Student: The target is hydrogenase maturation factor HypC.

Target sequence: MCLAIPGRITSVSGDDPIMRLGRVDFGGIVKEINLAYVPEARVGDYVLAHVGFALTVIDEAEALRVFGHLEEIARIGAAEAAQ

Starting binder sequence: SPEEEKEAEEIIKELDKFSKKDLRIIAKFVIKLIENRDNLDKTLEEIEKELKKEVSSEKTRKEMFEILKKIAKLIAAGGFLHLAIHQAILERSQ

In silico complex, binder last:
């Protein structure tokens, strides 16, 4: 399953509408993401990214729910590996 | 689907025949199709009119419009193949 990972926009660069780039923090890992499909997105917003593009702006509550699910998945995986 | 993936690969191969300027115009209209994905047929009609203003060559306009119609079908199918095409356009626009 392709898991969409939320990230927080830390900077937006350029004025090129087809390559509107942002640096996005995915829980400590910062990647350059194309924001062409989310022109409303601003620094501090959370986005869901796929294939190098941000597809959806989400609010902080939704981002925290997604991060919580990712942490639970990681905890379950660690417990299973320790067995 | 495998058929849609093959169509996207063919579209990407066809991108090589366009100038960097024309590729950027294609990308702009891909964004417009996504913004209006509930009204793709009407949006394609608007794009055809806008192409007459932006691209003087009738041959090039027809080729660009055919590519955009194919991309619109991929968007209507609900997958993410248009993202791969958009990235391919950016790579060729450098």
């Amino acid at each position: 399953m392709c898991l969409a990972i939320p990230g927080r926009i830390t900077s937006v660069s350029g004025d090129d509408p087809i390559m509107r780039l942002g640096r996005v923090d995915f829980g400590g890992i910062v990647k350059e993401i194309n924001l062409a499909y989310v022109p409303e997105a601003r620094v501090g917003d959370y986005v869901l990214a796929h294939v190098g593009f941000a597809l959806t702006v989400i609010d902080e509550a939704e981002a925290l729910r997604v991060f919580g699910h990712l942490e639970e998945i990681a905890r379950i995986g660690a417990a299973e590996a320790a067995q | 689907s495998p058929e849609e993936e093959k169509e996207a690969e063919e579209i990407i191969k066809e991108l090589d025949k366009f100038s960097k300027k024309d590729l950027r115009i294609i990308a702009k209209f891909v964004i417009k199709l996504i913004e209006n994905r509930d009204n793709l047929d009407k949006t394609l009609e608007e794009i055809e009119k806008e192409l007459k203003k932006e691209v003087s060559s009738e041959k090039t306009r027809k080729e660009m419009f055919e590519i955009l119609k194919k991309i619109a079908k991929l968007i209507a199918a609900g997958g993410f193949l248009h993202l791969a095409i958009h990235q391919a356009i950016l790579e060729r626009s450098q």

Tutor: All structures and binding effects discussed here are predicted by computation rather than measured in a laboratory.

Student: What does p.Glu35Leu/p.Ser93Leu do for the binder?

Tutor: It is predicted to strengthen binding, and becomes the reference, the design that subsequent variants build on and are compared with. Neither original residue has a steady target contact. Leu35, in helix 2, now rests against target Pro39, while Leu93, in helix 5, grazes target Ile18. The added nonpolar contact may explain the gain.

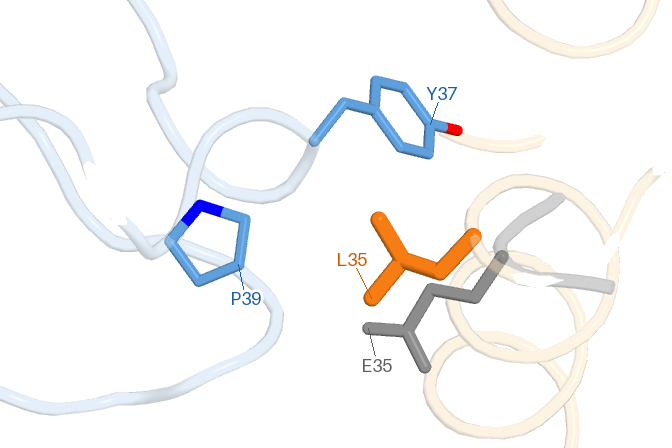
The p.Glu35Leu site, with the old side chain gray, the new one orange, and target Tyr37 and Pro39 blue. The close-ups each come from a single predicted structure, whose polar contacts are dashed; the text follows the consensus of the predictions, so the two can differ.

Student: And p.Arg24Lys/p.Leu83Phe/p.His86Tyr?

Tutor: Predicted affinity decreases sharply. In the reference, Arg24 forms a salt bridge with target Asp16, Leu83 nestles among target Tyr37, His50, Val51, Phe53 and Leu55, and His86 hydrogen-bonds to target Tyr37 and the Ile18 backbone. Larger rings may not fit, but the variant has no reliable pose to check.

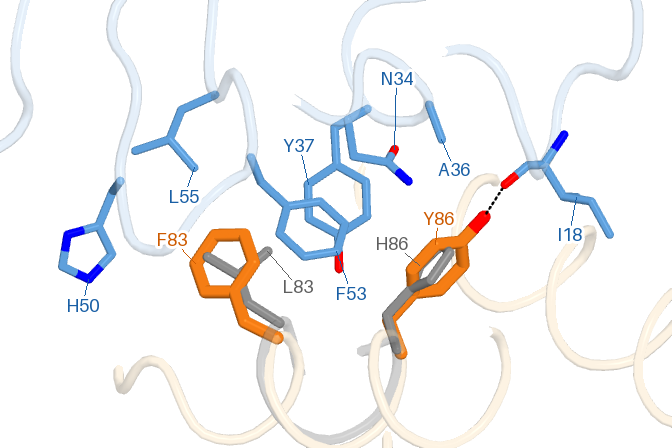
Substitutions p.Leu83Phe/p.His86Tyr near target Ile18, Tyr37, His50 and Phe53.

Student: What about p.Arg24Glu/p.Ala27Val/p.Ile31Val?

Tutor: This is predicted to be very harmful. All three original residues lean on target Ile18. The new arrangement is uncertain, though Glu24 could repel target Asp16.

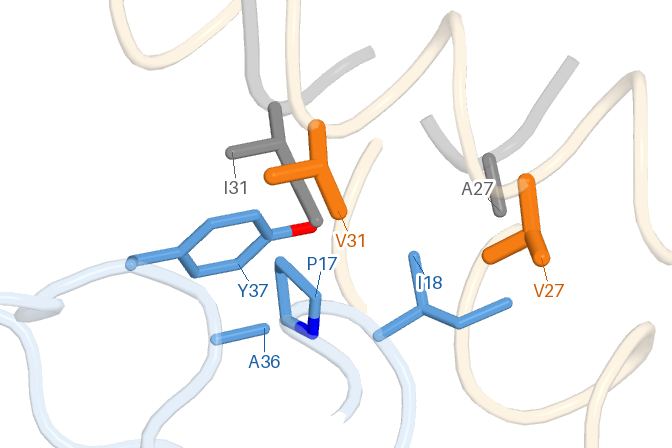
Substitutions p.Ala27Val/p.Ile31Val beside target Pro17, Ile18, Ala36 and Tyr37.

Student: How does p.Leu35Val/p.Phe80Tyr fare?

Tutor: It is predicted to weaken binding. The reference's Leu35 meets target Pro39, and its loop residue Phe80 lies against target His50 and Leu55. Valine's shorter reach or tyrosine's hydroxyl might disturb these contacts, but the variant cannot be placed with confidence.

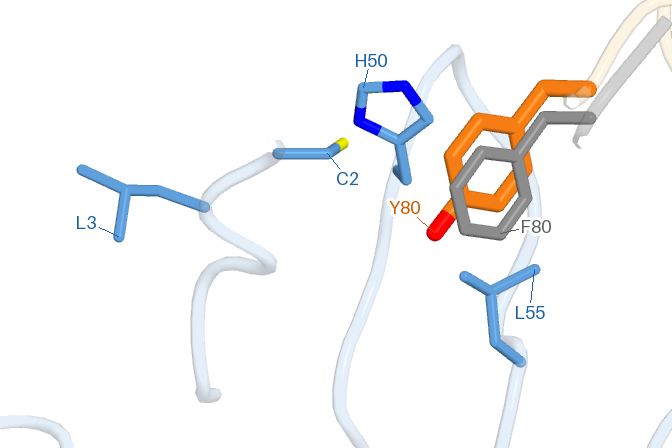
The p.Phe80Tyr site with target Cys2, Leu3, His50 and Leu55.

Student: And p.His82Ile/p.Leu90Phe?

Tutor: Predicted affinity decreases steeply. Beforehand, binder His82 skims target Tyr37, and binder Leu90 sits against target Ile18 and Met19. Phenylalanine could be too bulky there, although no dependable pose shows this.

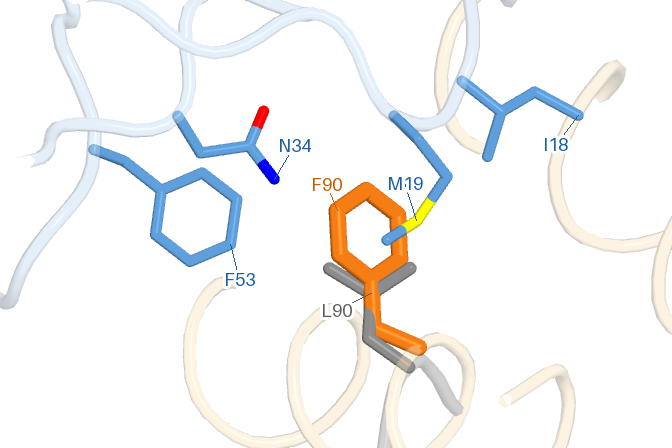
The p.Leu90Phe site with target Ile18, Met19, Asn34 and Phe53.

Student: What happens with p.Ile34Ala/p.Leu83Ile?

Tutor: Predicted affinity increases, making this the new reference. Ala34 still touches target Tyr37. Ile83 keeps target Tyr37, Phe53 and Leu55 but gives up His50 and Val51, while binder His86 gains packing against target Ile18. The helices may settle more comfortably, but neither substitution can be credited alone.

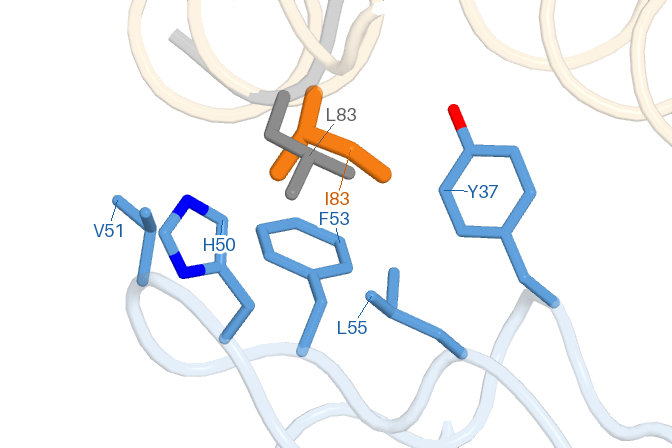
Substitution p.Leu83Ile among target Tyr37, His50, Val51, Phe53 and Leu55.

Student: And p.Arg24Thr/p.Ala34Gln?

Tutor: The pair is predicted to be harmful. Short, uncharged Thr24 loses the salt bridge to target Asp16 and scarcely reaches Ile18, a likely cost. Gln34 maintains contact with target Tyr37, but binder Leu35 no longer rests on that ring.

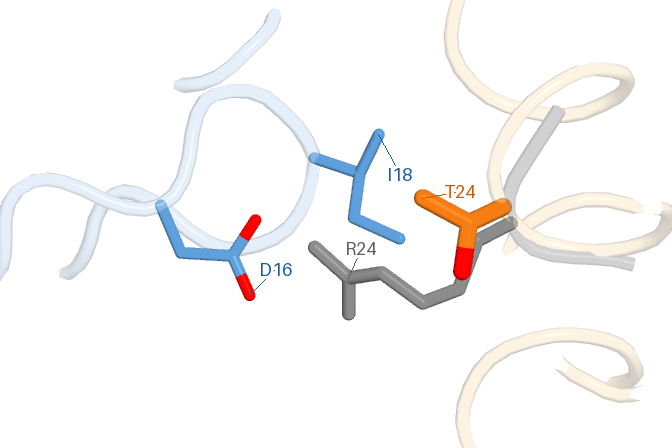
Substitution p.Arg24Thr beside target Asp16 and Ile18.

Student: What about p.Arg24Leu/p.His82Ile?

Tutor: This is predicted to weaken binding greatly. Leucine cannot reproduce arginine's charge pairing with target Asp16, and Ile82 replaces a ring lying against target Tyr37. Where the new side chains would sit is unclear.

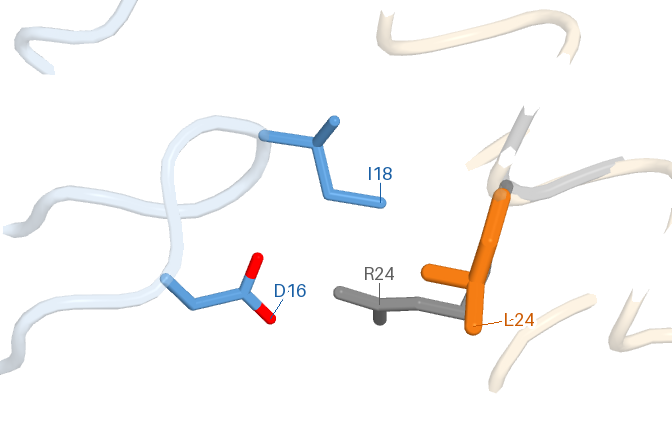
Substitution p.Arg24Leu, overlaid on the reference pose, with target Asp16 and Ile18.

Student: How about p.Ala27Met/p.Ile83Phe/p.His86Tyr?

Tutor: A large decrease in affinity is predicted. Each side chain grows where the reference already meets target Ile18, Tyr37 or Phe53. Crowding and loss of histidine's hydrogen bonds are plausible causes, though the variant's placement is unreliable.

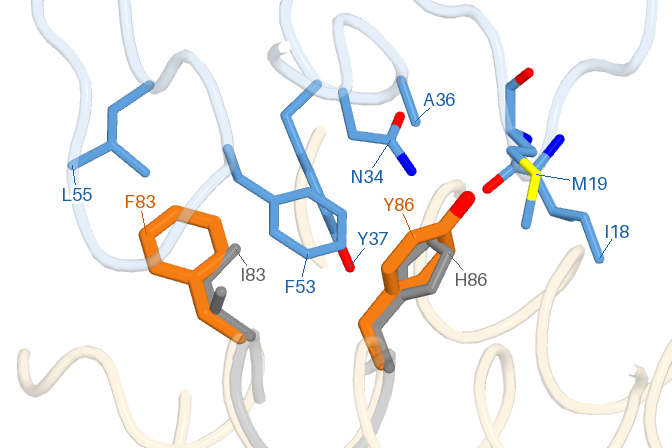
Substitutions p.Ile83Phe/p.His86Tyr, overlaid on the reference pose, near target Ile18, Tyr37 and Phe53.

Student: And p.Val30Leu/p.Leu90Ala?

Tutor: Together they are predicted to weaken binding. Leu30 reaches target Tyr37 better than valine does, but Ala90 loses target Ile18, retaining Met19. The lost hydrophobic coverage seems to outweigh the gain.

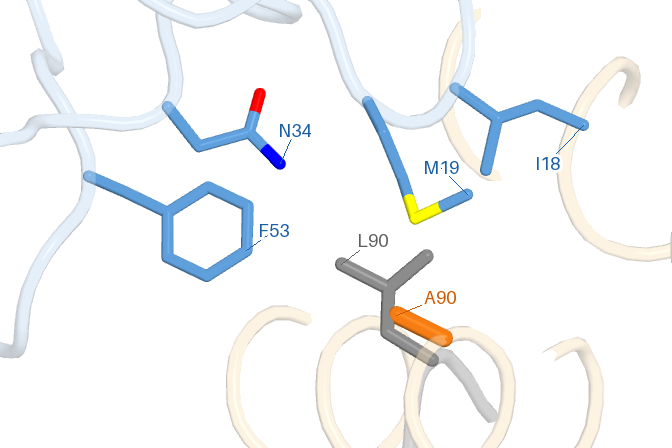
The p.Leu90Ala site with target Ile18, Met19, Asn34 and Phe53.

Student: What does p.Ala27Met/p.Ala34Phe/p.His86Val do?

Tutor: It is predicted to be highly harmful. Val86 keeps target Phe53 but loses histidine's hydrogen bonds and packing with target Ile18 and Tyr37. Binder Ile83 also leaves target Tyr37, and binder Leu90 leaves target Ile18, while Phe34 stays against target Tyr37. New contacts apparently cannot compensate: binder Met27 and Gln87 reach target Phe53, and binder His82 and Gln87 hydrogen-bond to target Tyr37 and the Val51 backbone, respectively.

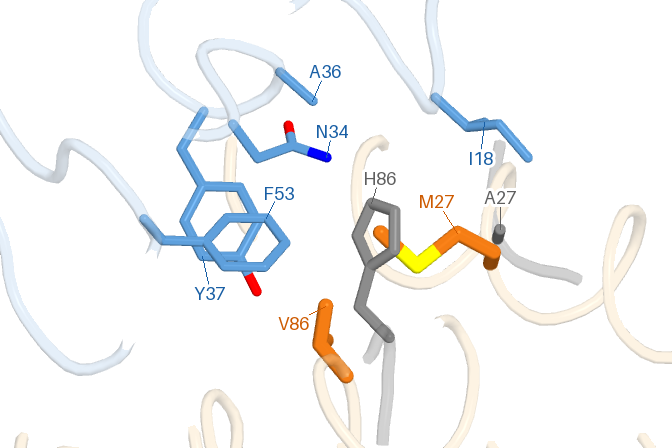
Substitutions p.Ala27Met/p.His86Val near target Ile18, Tyr37 and Phe53.

Student: And p.Ala27Leu/p.Lys28Glu?

Tutor: Predicted affinity decreases. Binder position 27 still presses on target Ile18, and position 28 still only brushes it. However, binder His86 loses its packing and backbone hydrogen bond with that residue, suggesting that the larger leucine disturbs a neighbor's fit.

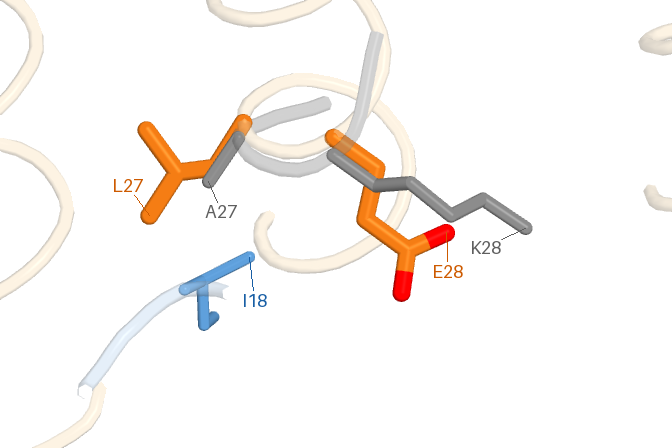
Substitutions p.Ala27Leu/p.Lys28Glu beside target Ile18.

Student: What about p.Leu35Arg/p.Phe80Ser/p.Ile83Leu?

Tutor: This variant is predicted to be helpful and becomes the reference. Like leucine, Arg35 lies against target Pro39, but it trades packing on target Tyr37 for a hydrogen bond to its backbone and adds a salt bridge with target Glu40. Ser80 swaps packing on target His50 and Leu55 for a hydrogen bond to His50. Leu83 regains target Val51. The polar partners probably contribute, though their effects are not separated.

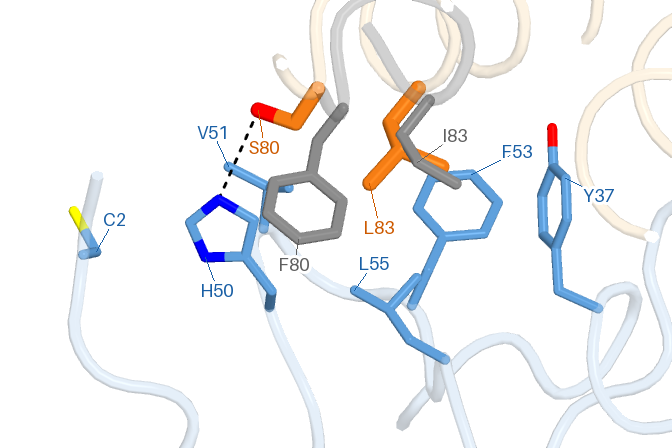
Substitutions p.Phe80Ser/p.Ile83Leu near target Tyr37, His50, Val51, Phe53 and Leu55.

Student: How does p.Arg24Lys/p.Leu90Arg fare?

Tutor: Binding is predicted to weaken substantially. Lys24 preserves arginine's contacts, including the salt bridge. Arg90 keeps target Met19, but both it and binder His86 lose packing against target Ile18. A charge on this nonpolar patch is the likelier cause.

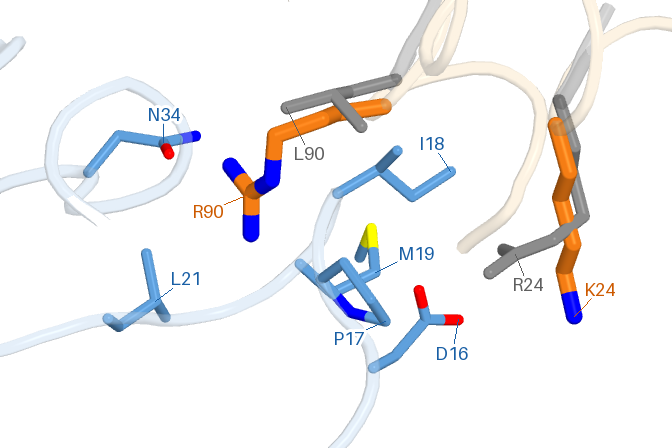
Substitutions p.Arg24Lys/p.Leu90Arg near target Asp16, Ile18 and Met19.

Student: And p.Val30Ala/p.Ile31Pro/p.His82Tyr?

Tutor: The combination is predicted to be harmful. Contacts with target Tyr37 persist, but target Ile18 loses its packing with binder positions 31, 86 and 90, and its hydrogen bond to binder His86. Proline, lacking a backbone amide hydrogen, may distort helix 2.

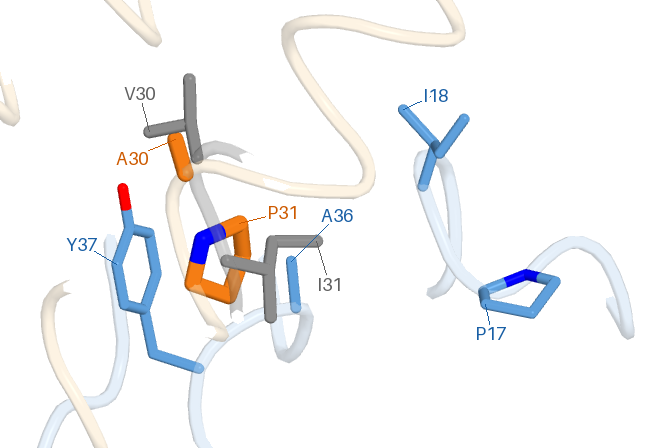
Substitutions p.Val30Ala/p.Ile31Pro beside target Pro17, Ile18, Ala36 and Tyr37.

Student: What happens with p.Arg35Trp/p.His82Glu?

Tutor: Predicted affinity decreases. Both new residues merely graze target Tyr37. Arginine's hydrogen bond, salt bridge and contact with target Pro39 disappear, and binder Ile31 loses target Ala36. Aromatic bulk seems a poor replacement for a positive charge near target Glu40.

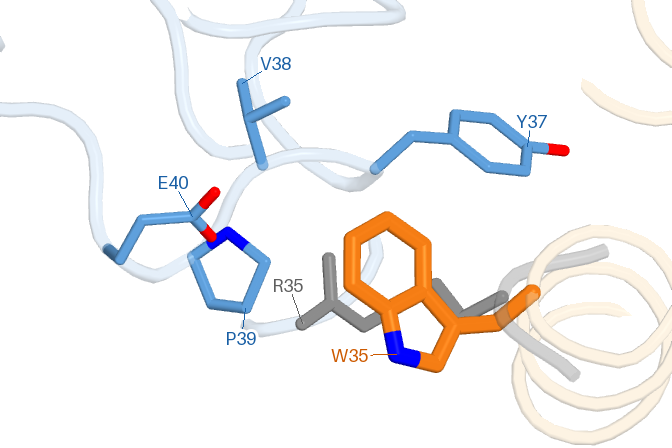
The p.Arg35Trp site with target Tyr37, Val38, Pro39 and Glu40.

Student: And p.Arg24Asp/p.Leu83Ala?

Tutor: This is predicted to weaken binding severely. Asp24 forfeits the salt bridge and may repel target Asp16. Ala83 retains only target Phe53, probably leaving a hydrophobic patch underfilled, despite new packing between binder Ser80 and target His50.

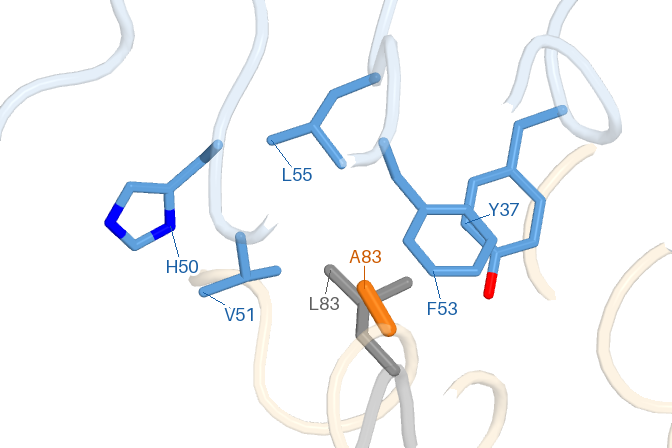
Substitution p.Leu83Ala among target Tyr37, His50, Val51, Phe53 and Leu55.

Student: What about p.Arg24Gly/p.Leu83Phe/p.Leu90Ile?

Tutor: It is predicted to be harmful. Gly24 has no side chain to pair with target Asp16, and Ile90 holds target Met19 but loses Ile18. Phe83 keeps leucine's partners, so the contacts point more toward the other substitutions.

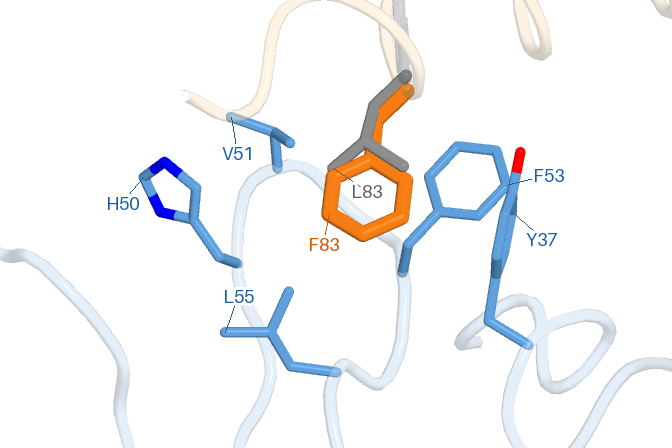
Substitution p.Leu83Phe among target Tyr37, His50, Val51, Phe53 and Leu55.

Student: Which design is best overall?

Tutor: The current reference, whose predicted affinity is far above that of the start. It carries p.Ile34Ala/p.Glu35Arg/p.Phe80Ser/p.Ser93Leu, with position 83 back to leucine.

Final binder sequence: SPEEEKEAEEIIKELDKFSKKDLRIIAKFVIKLARNRDNLDKTLEEIEKELKKEVSSEKTRKEMFEILKKIAKLIAAGGSLHLAIHQAILERLQ

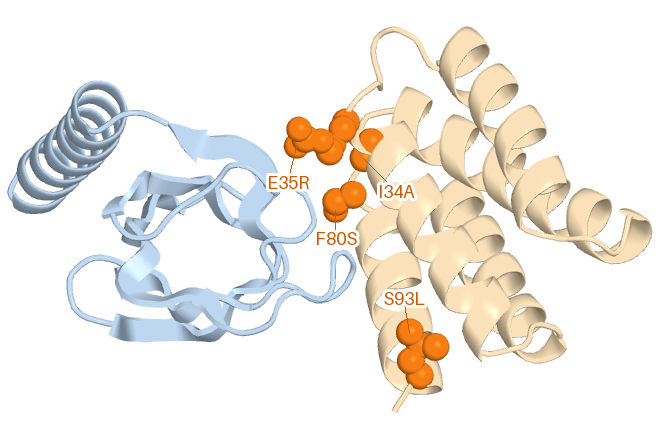
The whole final complex, with the target pale blue, the binder pale orange, and side chains that differ from the start as orange spheres.

Student: So what does HypC want from a binder?

Tutor: The predictions favor close nonpolar packing around target Ile18 and Tyr37, supported by well-placed polar groups. On binder helix 2, that means small alanines at 27 and 34, with isoleucine at 31. On helix 5, it means leucine or isoleucine at 83 against target Tyr37, Phe53 and Leu55, His82 alongside target Tyr37, and Leu90 spanning target Ile18 and Met19. Binder His86 appears central, hydrogen-bonding to both target Tyr37 and the Ile18 backbone.

Around this core, they favor binder arginines at 24 and 35, paired with target Asp16 and Glu40, and accommodate binder Ser80 as a partner for target His50.

They argue against larger side chains at binder position 27, proline at 31, losing the positive charge at 24, replacing His86, alanine at 83, and a small or charged residue at 90. Since every variant combines substitutions, each single-position preference remains an inference.